# Design review: a nanobody against a CspA-family cold shock protein

The target was a CspA-family cold shock protein from Streptosporangiales, and the binder was a 117-residue nanobody (VHH).

Target sequence: MSGEPVQGTVASWDDEAGWGVLVSPDVPGEVWAHFSAVRAEPGAFASLDPGESVLFTWEEAEQDGYAYRALDVRSAGRG

Starting nanobody: QVQLQESGGGLVQAGGSLRLSCAASGSSLIFDGMGWYRQAPGKQRELVAVIKYRSIEYADSVKGRFTISRDNAKNTVYLQMDSLRPEDTAVYYCNAIGYRKRDEEYWGQGTQVTVSS

Computed backbone of the complex, before any changes:
Amino acid sequence: MSGEPVQGTVASWDDEAGWGVLVSPDVPGEVWAHFSAVRAEPGAFASLDPGESVLFTWEEAEQDGYAYRALDVRSAGRG
Amino acid sequence: QVQLQESGGGLVQAGGSLRLSCAASGSSLIFDGMGWYRQAPGKQRELVAVIKYRSIEYADSVKGRFTISRDNAKNTVYLQMDSLRPEDTAVYYCNAIGYRKRDEEYWGQGTQVTVSS
């Protein structure tokens, strides 16, 4: 069920547990994201920062009370 | 229904290098950690290296010689093994730790590494 990547923002990120929530006007609800779906630069750990712009693919799936789950997340750069 | 497939094992001279790969396939590939264990004949299985969210742990016997890395886009973990010694001879097993540990730990079938002097 992955499709074209959408643009969004990291709404929250639990840096100890390695997960957070993404939002996008192109997704009808909050998107659960795990660090294992996050692309990292070589030598870096896969993490996100609240407020960060991201590109991501997603699917409809029950995950921890969320109806949507990220499949592949990458930073879209910061201003 | 997760499968782990190791590759990259073989015969190598002491002082040489090998790179092991472990690709995960199946549904719901959400892992809190991935790593490598090894077992030599007559010995207990021992941790070699594990990579988690923000931590990497190595066995003391391999620190400085082995490097673990993870490529999330490929669902693959690697073990770069440099400066190999005969005592590194073992079957190397890939391991994955399921989300929140209440899922399962998953194991590959193992790949043989043999280091000749």

Residues are numbered sequentially along each chain, not by an antibody scheme. The target site combined aromatic residues (W13, W32 and H34 on strands, F35 in a helix) with acidic loop residues such as D15 and D64 and the basic strand residue R69.

In the starting binder, I30 of CDR1 lay against target W32, H34 and R69, while binder D32 hydrogen-bonded to that histidine. Y53 and R54 of CDR2 met the region around target D15, and Y99 and R100 of CDR3 both reached target D64.

All structures were computed, and each effect reflects a model's assessment of the interface, not a measurement. Each design was built on and compared with the best so far, called the reference.

## Design 1: R100W

With R100W in the binder, the complex was predicted to be more stable. The CDR3 arginine had formed a salt bridge with target D64, whereas tryptophan found no lasting partner. Binder K101 took over that bridge, and binder Y53 gained packing against target A17. The benefit therefore seemed to come from rearrangement elsewhere. This design became the reference.

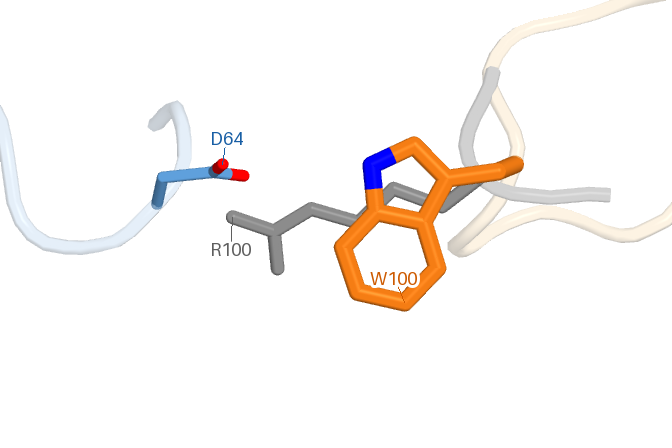
R100W near target D64, with the old side chain in gray, the new one in orange and the target in blue. Dashes in these pictures mark polar contacts in a single prediction; the description keeps to bonds found in a majority of the models.

## Design 2: F31Y, R54N and Y99W

Summary for F31Y, R54N and Y99W: a large predicted setback. Binder F31 had only grazed the target, but R54 had paired with target D15, and Y99 had rested on target W32 and H34 while hydrogen-bonding to D64. Asparagine removed a charge and tryptophan a hydroxyl. Either might have mattered, but the variant could not be placed reliably.

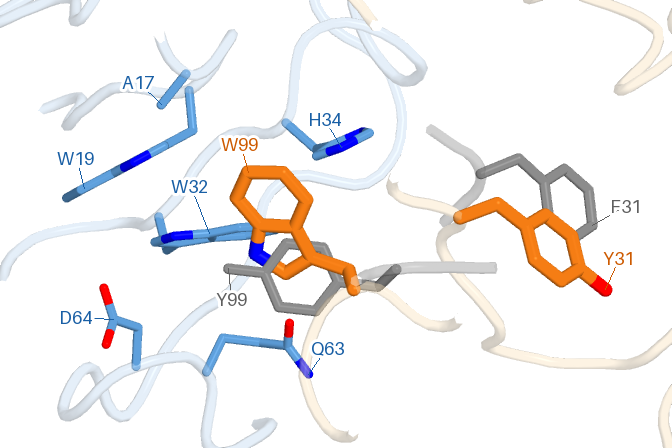
Y99W and F31Y, with target W19, W32, H34 and D64.

## Design 3: R54L and K101N

R54L with K101N — predicted call: far worse. Binder R54 and K101 had formed salt bridges with target D15 and D64, respectively. No dependable binding geometry emerged. Removing positive charge opposite both acidic loops was a plausible cause, though the two losses could not be separated.

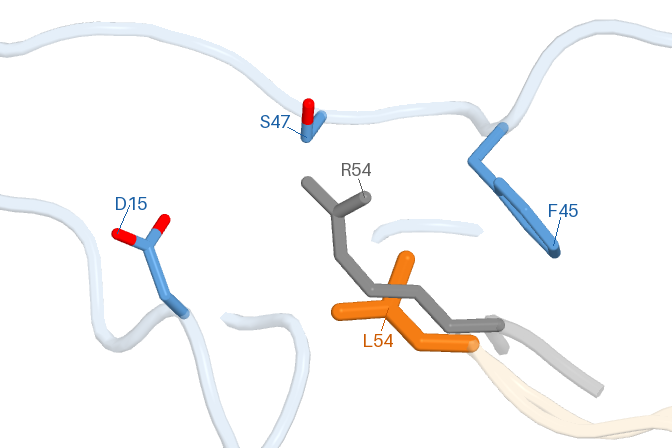
R54L, with target D15, F45 and S47.

## Design 4: F31W, D32M and K52F

Once the binder acquired F31W, D32M and K52F, the complex was expected to be much less stable. Binder F31 and K52 had made only glancing contact around target F35, while D32 had hydrogen-bonded to target H34. Methionine is a poor substitute for a carboxylate, and the larger aromatics may have crowded the loops, but the new arrangement was uncertain.

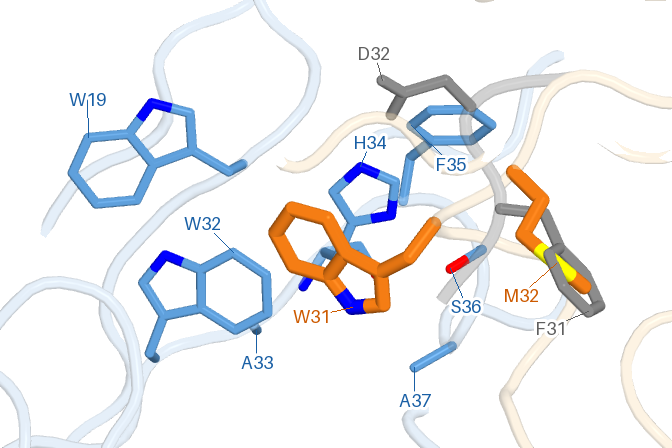
F31W and D32M laid onto the reference pose, with target W32, H34, F35 and S36.

## Design 5: S28G, F31Y and Y99E

In summary, S28G, F31Y and Y99E were a major setback in the prediction. Binder S28 had only brushed target R69, and F31 was similarly peripheral. Y99E replaced a ring lying on target W32 and H34 with a negative charge near target D64. Repulsion was a reasonable suspicion, without a trustworthy complex to support it.

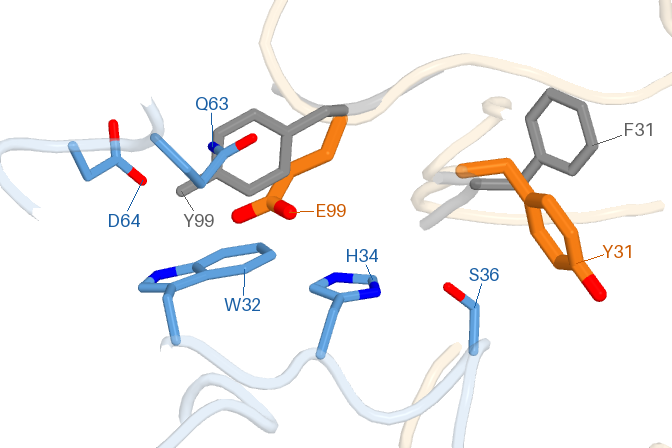
Y99E and F31Y, with target W32, H34, S36 and D64.

## Design 6: F31D, R54L and Y99D

For F31D, R54L and Y99D, the computed call was far worse. The binder gave up its salt-bridge partner for target D15 and the ring that had met target W32, H34 and D64. It also gained two carboxylates, probably a poor match for this largely acidic site. Its position on the target remained unresolved.

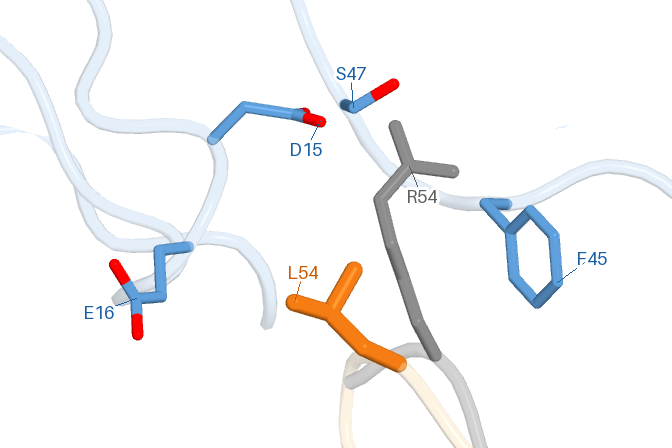
R54L overlaid on the reference pose, with target D15, E16, F45 and S47.

## Design 7: S28W, F31N and D32L

With S28W, F31N and D32L, the modelled complex was much less stable. Of these CDR1 residues, only D32 had made a firm contact, its hydrogen bond to target H34, which a leucine side chain cannot form. Losing F31 might also have altered the loop's shape. No reliable pose distinguished these explanations.

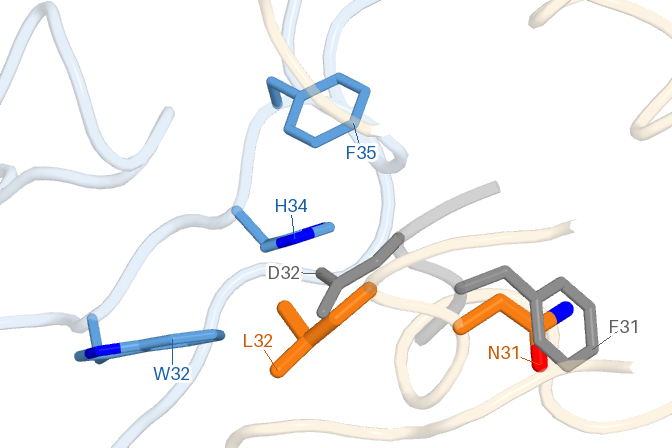
F31N and D32L, with target W32, H34 and F35.

## Design 8: I30F, Y99S and W100R

Summary for I30F, Y99S and W100R: a predicted improvement. Binder F30 kept isoleucine's partners, target W32, H34 and R69, but offered a flat ring suited to aromatic and guanidinium groups. Binder S99 still touched target W32, gave up H34 and D64, and hydrogen-bonded to Q63. The restored R100 now engaged target E62 through a salt bridge and a hydrogen bond to its backbone, despite lying near the positive target R69.

Elsewhere, binder S28 gained a hydrogen bond to target R69, and framework R70 settled against target F35. Binder Y53 lost contact with target S47 and its bond to the D15 backbone, and framework N72 lost its bond to the target F35 backbone. The smaller serine may have let R100 reach a new partner, although no mutation was isolated. All three were carried forward.

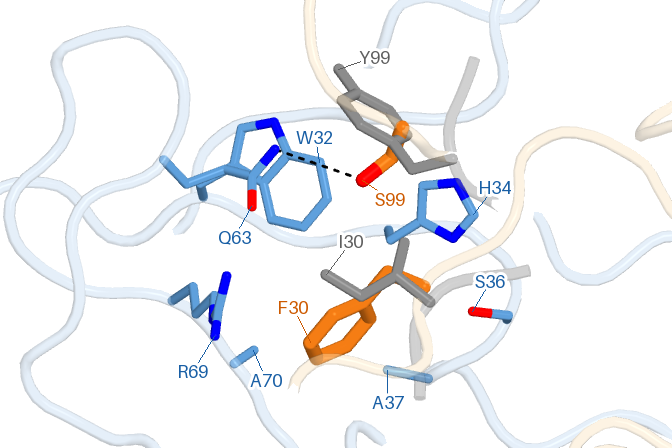
I30F and Y99S, with target W32, H34, Q63 and R69.

## Design 9: S28E and D103P

S28E with D103P — predicted call: better. Where binder S28 had hydrogen-bonded to target R69, glutamate lay against the arginine and formed a salt bridge. Position 103 in CDR3 had no persistent contact before or after. The charge pair was the visible explanation, but proline might also have helped by stiffening the loop. This design became the reference.

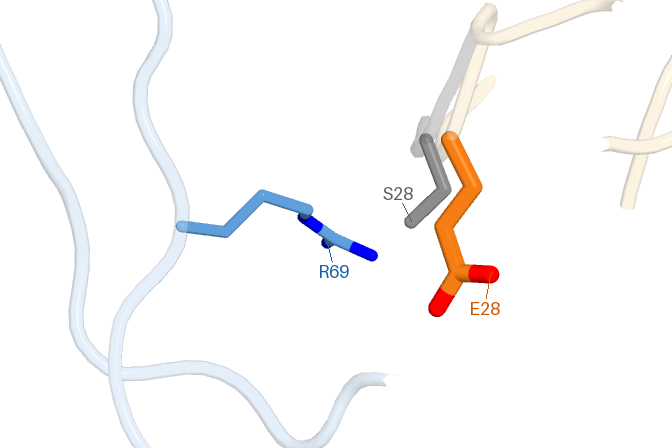
S28E beside target R69.

## Design 10: F31M, D32S and R100I

Given F31M, D32S and R100I, the complex was predicted to be far less stable. Isoleucine could not reproduce the polar bonds from binder R100 to target E62, and serine may have been too short to replace binder D32 at target H34. The lightly contacting F31 changed too, and the binder had no convincing placement, so the cause stayed open.

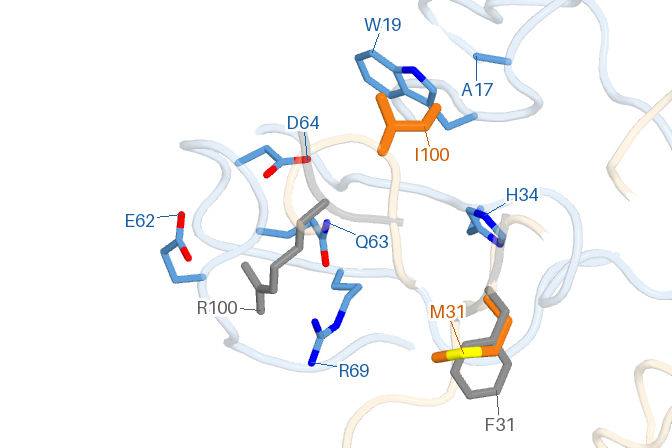
R100I and F31M laid onto the reference pose, with target H34, E62, Q63 and R69.

## Design 11: F30L, D32Y and K101N

F30L, D32Y and K101N amounted to a large computed setback. Binder F30 had covered target W32, H34 and R69, and D32 had bonded to the histidine. Binder K101 had lain against target D64, hydrogen-bonding to it through its own backbone. Lost ring packing or crowding by tyrosine could have contributed, but the new contacts could not be established.

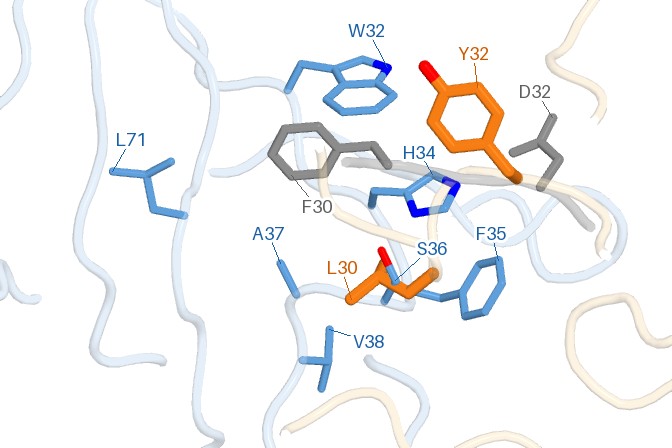
F30L and D32Y overlaid on the reference pose, with target W32, H34, F35 and S36.

## Design 12: Y53T

Y53T — predicted call: far worse. This CDR2 tyrosine had hydrogen-bonded to target W13 and D15 and nestled against D15, A17, G18 and F35. Threonine retained a hydroxyl but presumably lacked the reach and surface to serve those partners. This mutation alone left the binder without a credible pose.

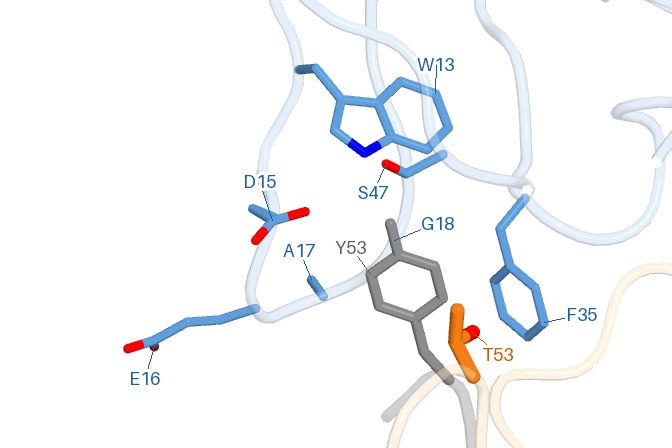
Y53T laid onto the reference pose, with target W13, D15, A17, G18 and F35.

## Design 13: R100K

With R100K, the complex was expected to be much less stable. Binder R100 had held both the side chain and backbone of target E62 while resting on Q63. Lysine merely skimmed target Q63 and D64. Positive charge alone was thus insufficient, suggesting that this loop relied on arginine's broad, multiply hydrogen-bonding guanidinium group.

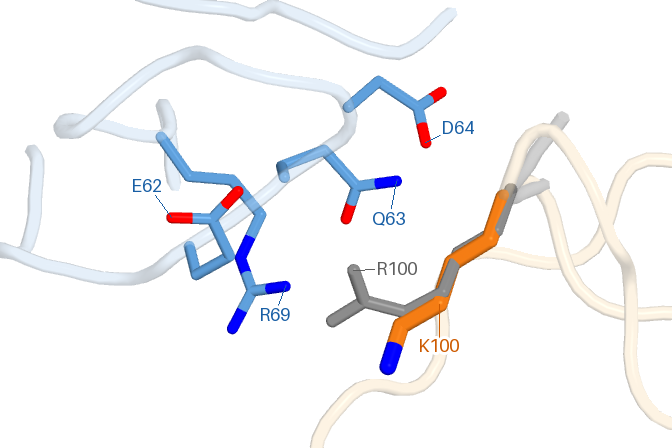
R100K, with target E62, Q63, D64 and R69.

## Design 14: F31L and R54Y

Summary for F31L and R54Y: a severe predicted setback. Binder R54 had formed a salt bridge with target D15, bonded to its backbone and leaned on target F45. Tyrosine could offer packing but no charge. The pose was uncertain, and a contribution from F31L could not be excluded.

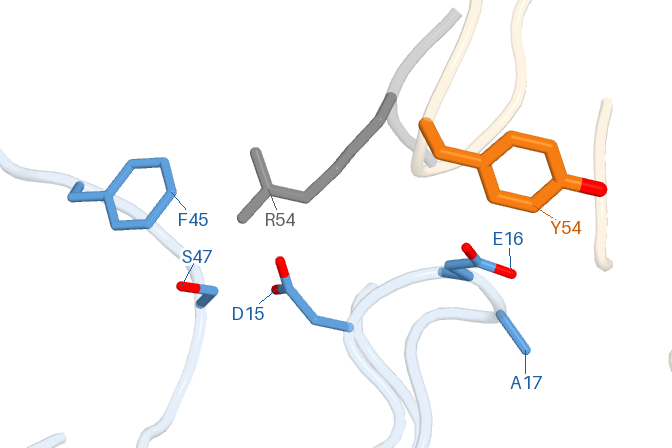
R54Y overlaid on the reference pose, with target D15, F45 and S47.

## Design 15: R100N

For R100N, the modelled call was far worse. The short, neutral asparagine lost arginine's bonds to target E62 and only grazed target W19 and D64. Binder R102 picked up the E62 bonds and Y53 gained contact with target E16, but binder K101 lost its backbone bond to target D64. Recruiting another arginine apparently shifted CDR3 at a cost.

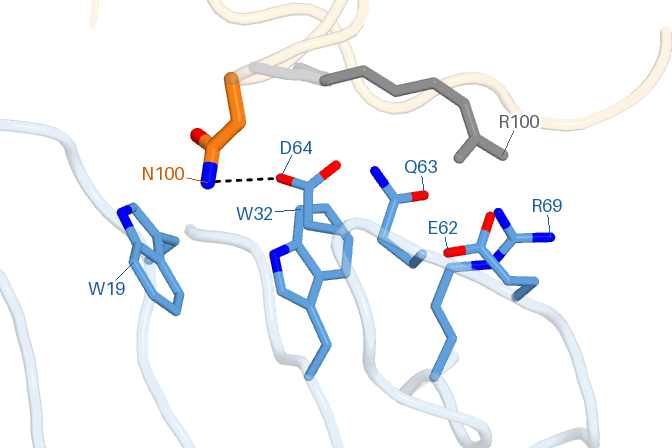
R100N, with target W19, E62, Q63 and D64.

## Design 16: S99G

Once the binder acquired S99G, the computed complex was far less stable. Serine had touched target W32, whereas glycine made no lasting contact. Neighboring R100 also lost both bonds to target E62, and moving away from target R69 did not compensate. Added flexibility may have kept CDR3 from holding the arginine in place.

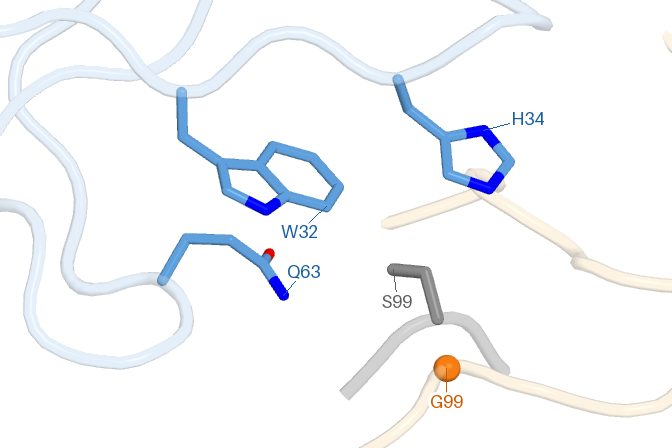
S99G, with target W32, H34 and Q63.

## Design 17: S99Q

Summary for S99Q: a large predicted setback. Glutamine exchanged serine's packing against target W32 for faint contact with W32, H34 and Q63. Binder R100 lost its salt bridge to target E62, and K101 its backbone bond to target D64, although binder Y53 gained packing against target E16 and S47. As with glycine, the damage seemed to spread through CDR3.

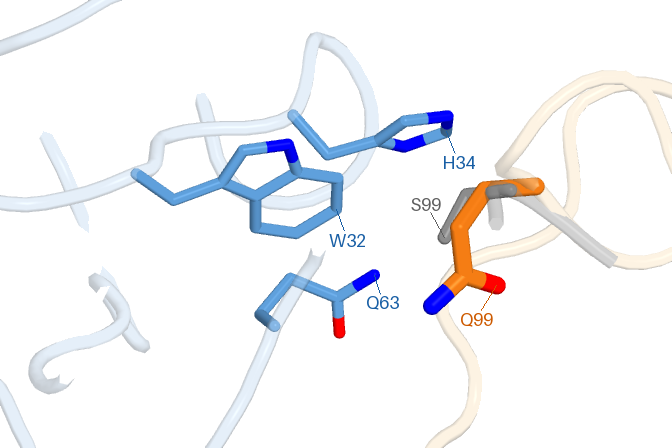
S99Q, with target W32, H34 and Q63.

## Design 18: F30Y and D32T

F30Y with D32T — predicted call: far worse. Binder Y30 kept phenylalanine's partners, but T32 lost the bond to target H34. Binder E28 and S99 lost packing against target R69 and W32, respectively, and Y53 lost its hydrogen bond to target D15. New hydrogen bonds to target H34, A46 and D64 did not make up the difference. Losing D32 looked the likelier cause, though neither mutation was tested alone.

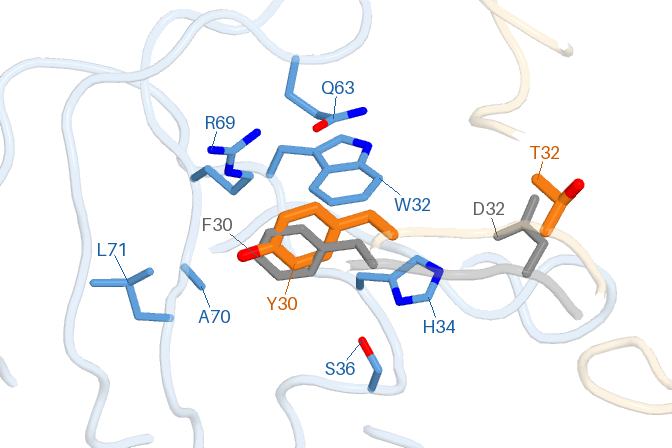
F30Y and D32T, with target W32, H34, S36 and R69.

## The best design and what the target favored

Design 9 was the best overall, predicted to be far better than the start. It carried S28E, I30F, Y99S and D103P, with position 100 returned to arginine.

Final nanobody: QVQLQESGGGLVQAGGSLRLSCAASGSELFFDGMGWYRQAPGKQRELVAVIKYRSIEYADSVKGRFTISRDNAKNTVYLQMDSLRPEDTAVYYCNAIGSRKRPEEYWGQGTQVTVSS

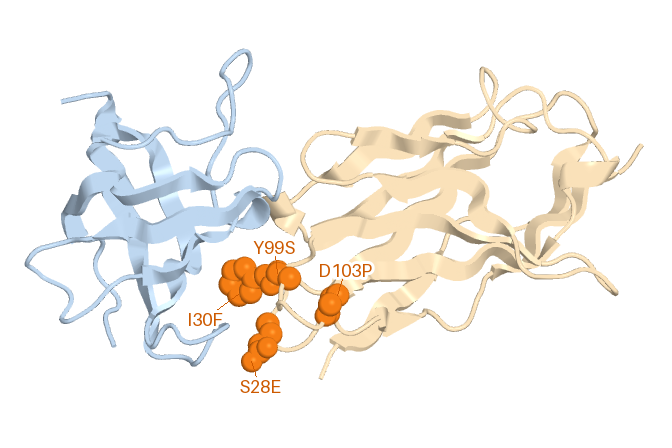
The final complex, with the target in pale blue, the binder in pale orange and side chains differing from the start as orange spheres.

The predictions favored aromatic packing flanked by complementary charges. In CDR1, that meant phenylalanine at 30 against target W32, H34 and R69, glutamate at 28 opposite target R69, and aspartate at 32 for target H34. In CDR2, it meant tyrosine at 53 and arginine at 54 around target D15. Framework R70 and N72 added packing against the target's helix.

In CDR3, the favored arrangement was serine at 99, arginine at 100 for target E62, and lysine at 101 beside target D64. This preference appeared to depend on context, since tryptophan had outperformed arginine at 100 while tyrosine occupied 99.

The clearest changes to avoid in the final binder, each tested alone, were Y53T, glycine or glutamine at 99, and lysine or asparagine at 100. Every design replacing binder F31, D32, R54 or K101 was also predicted to be much worse, though always alongside other mutations. Those results favored keeping all four, even F31, which made so little contact with the target.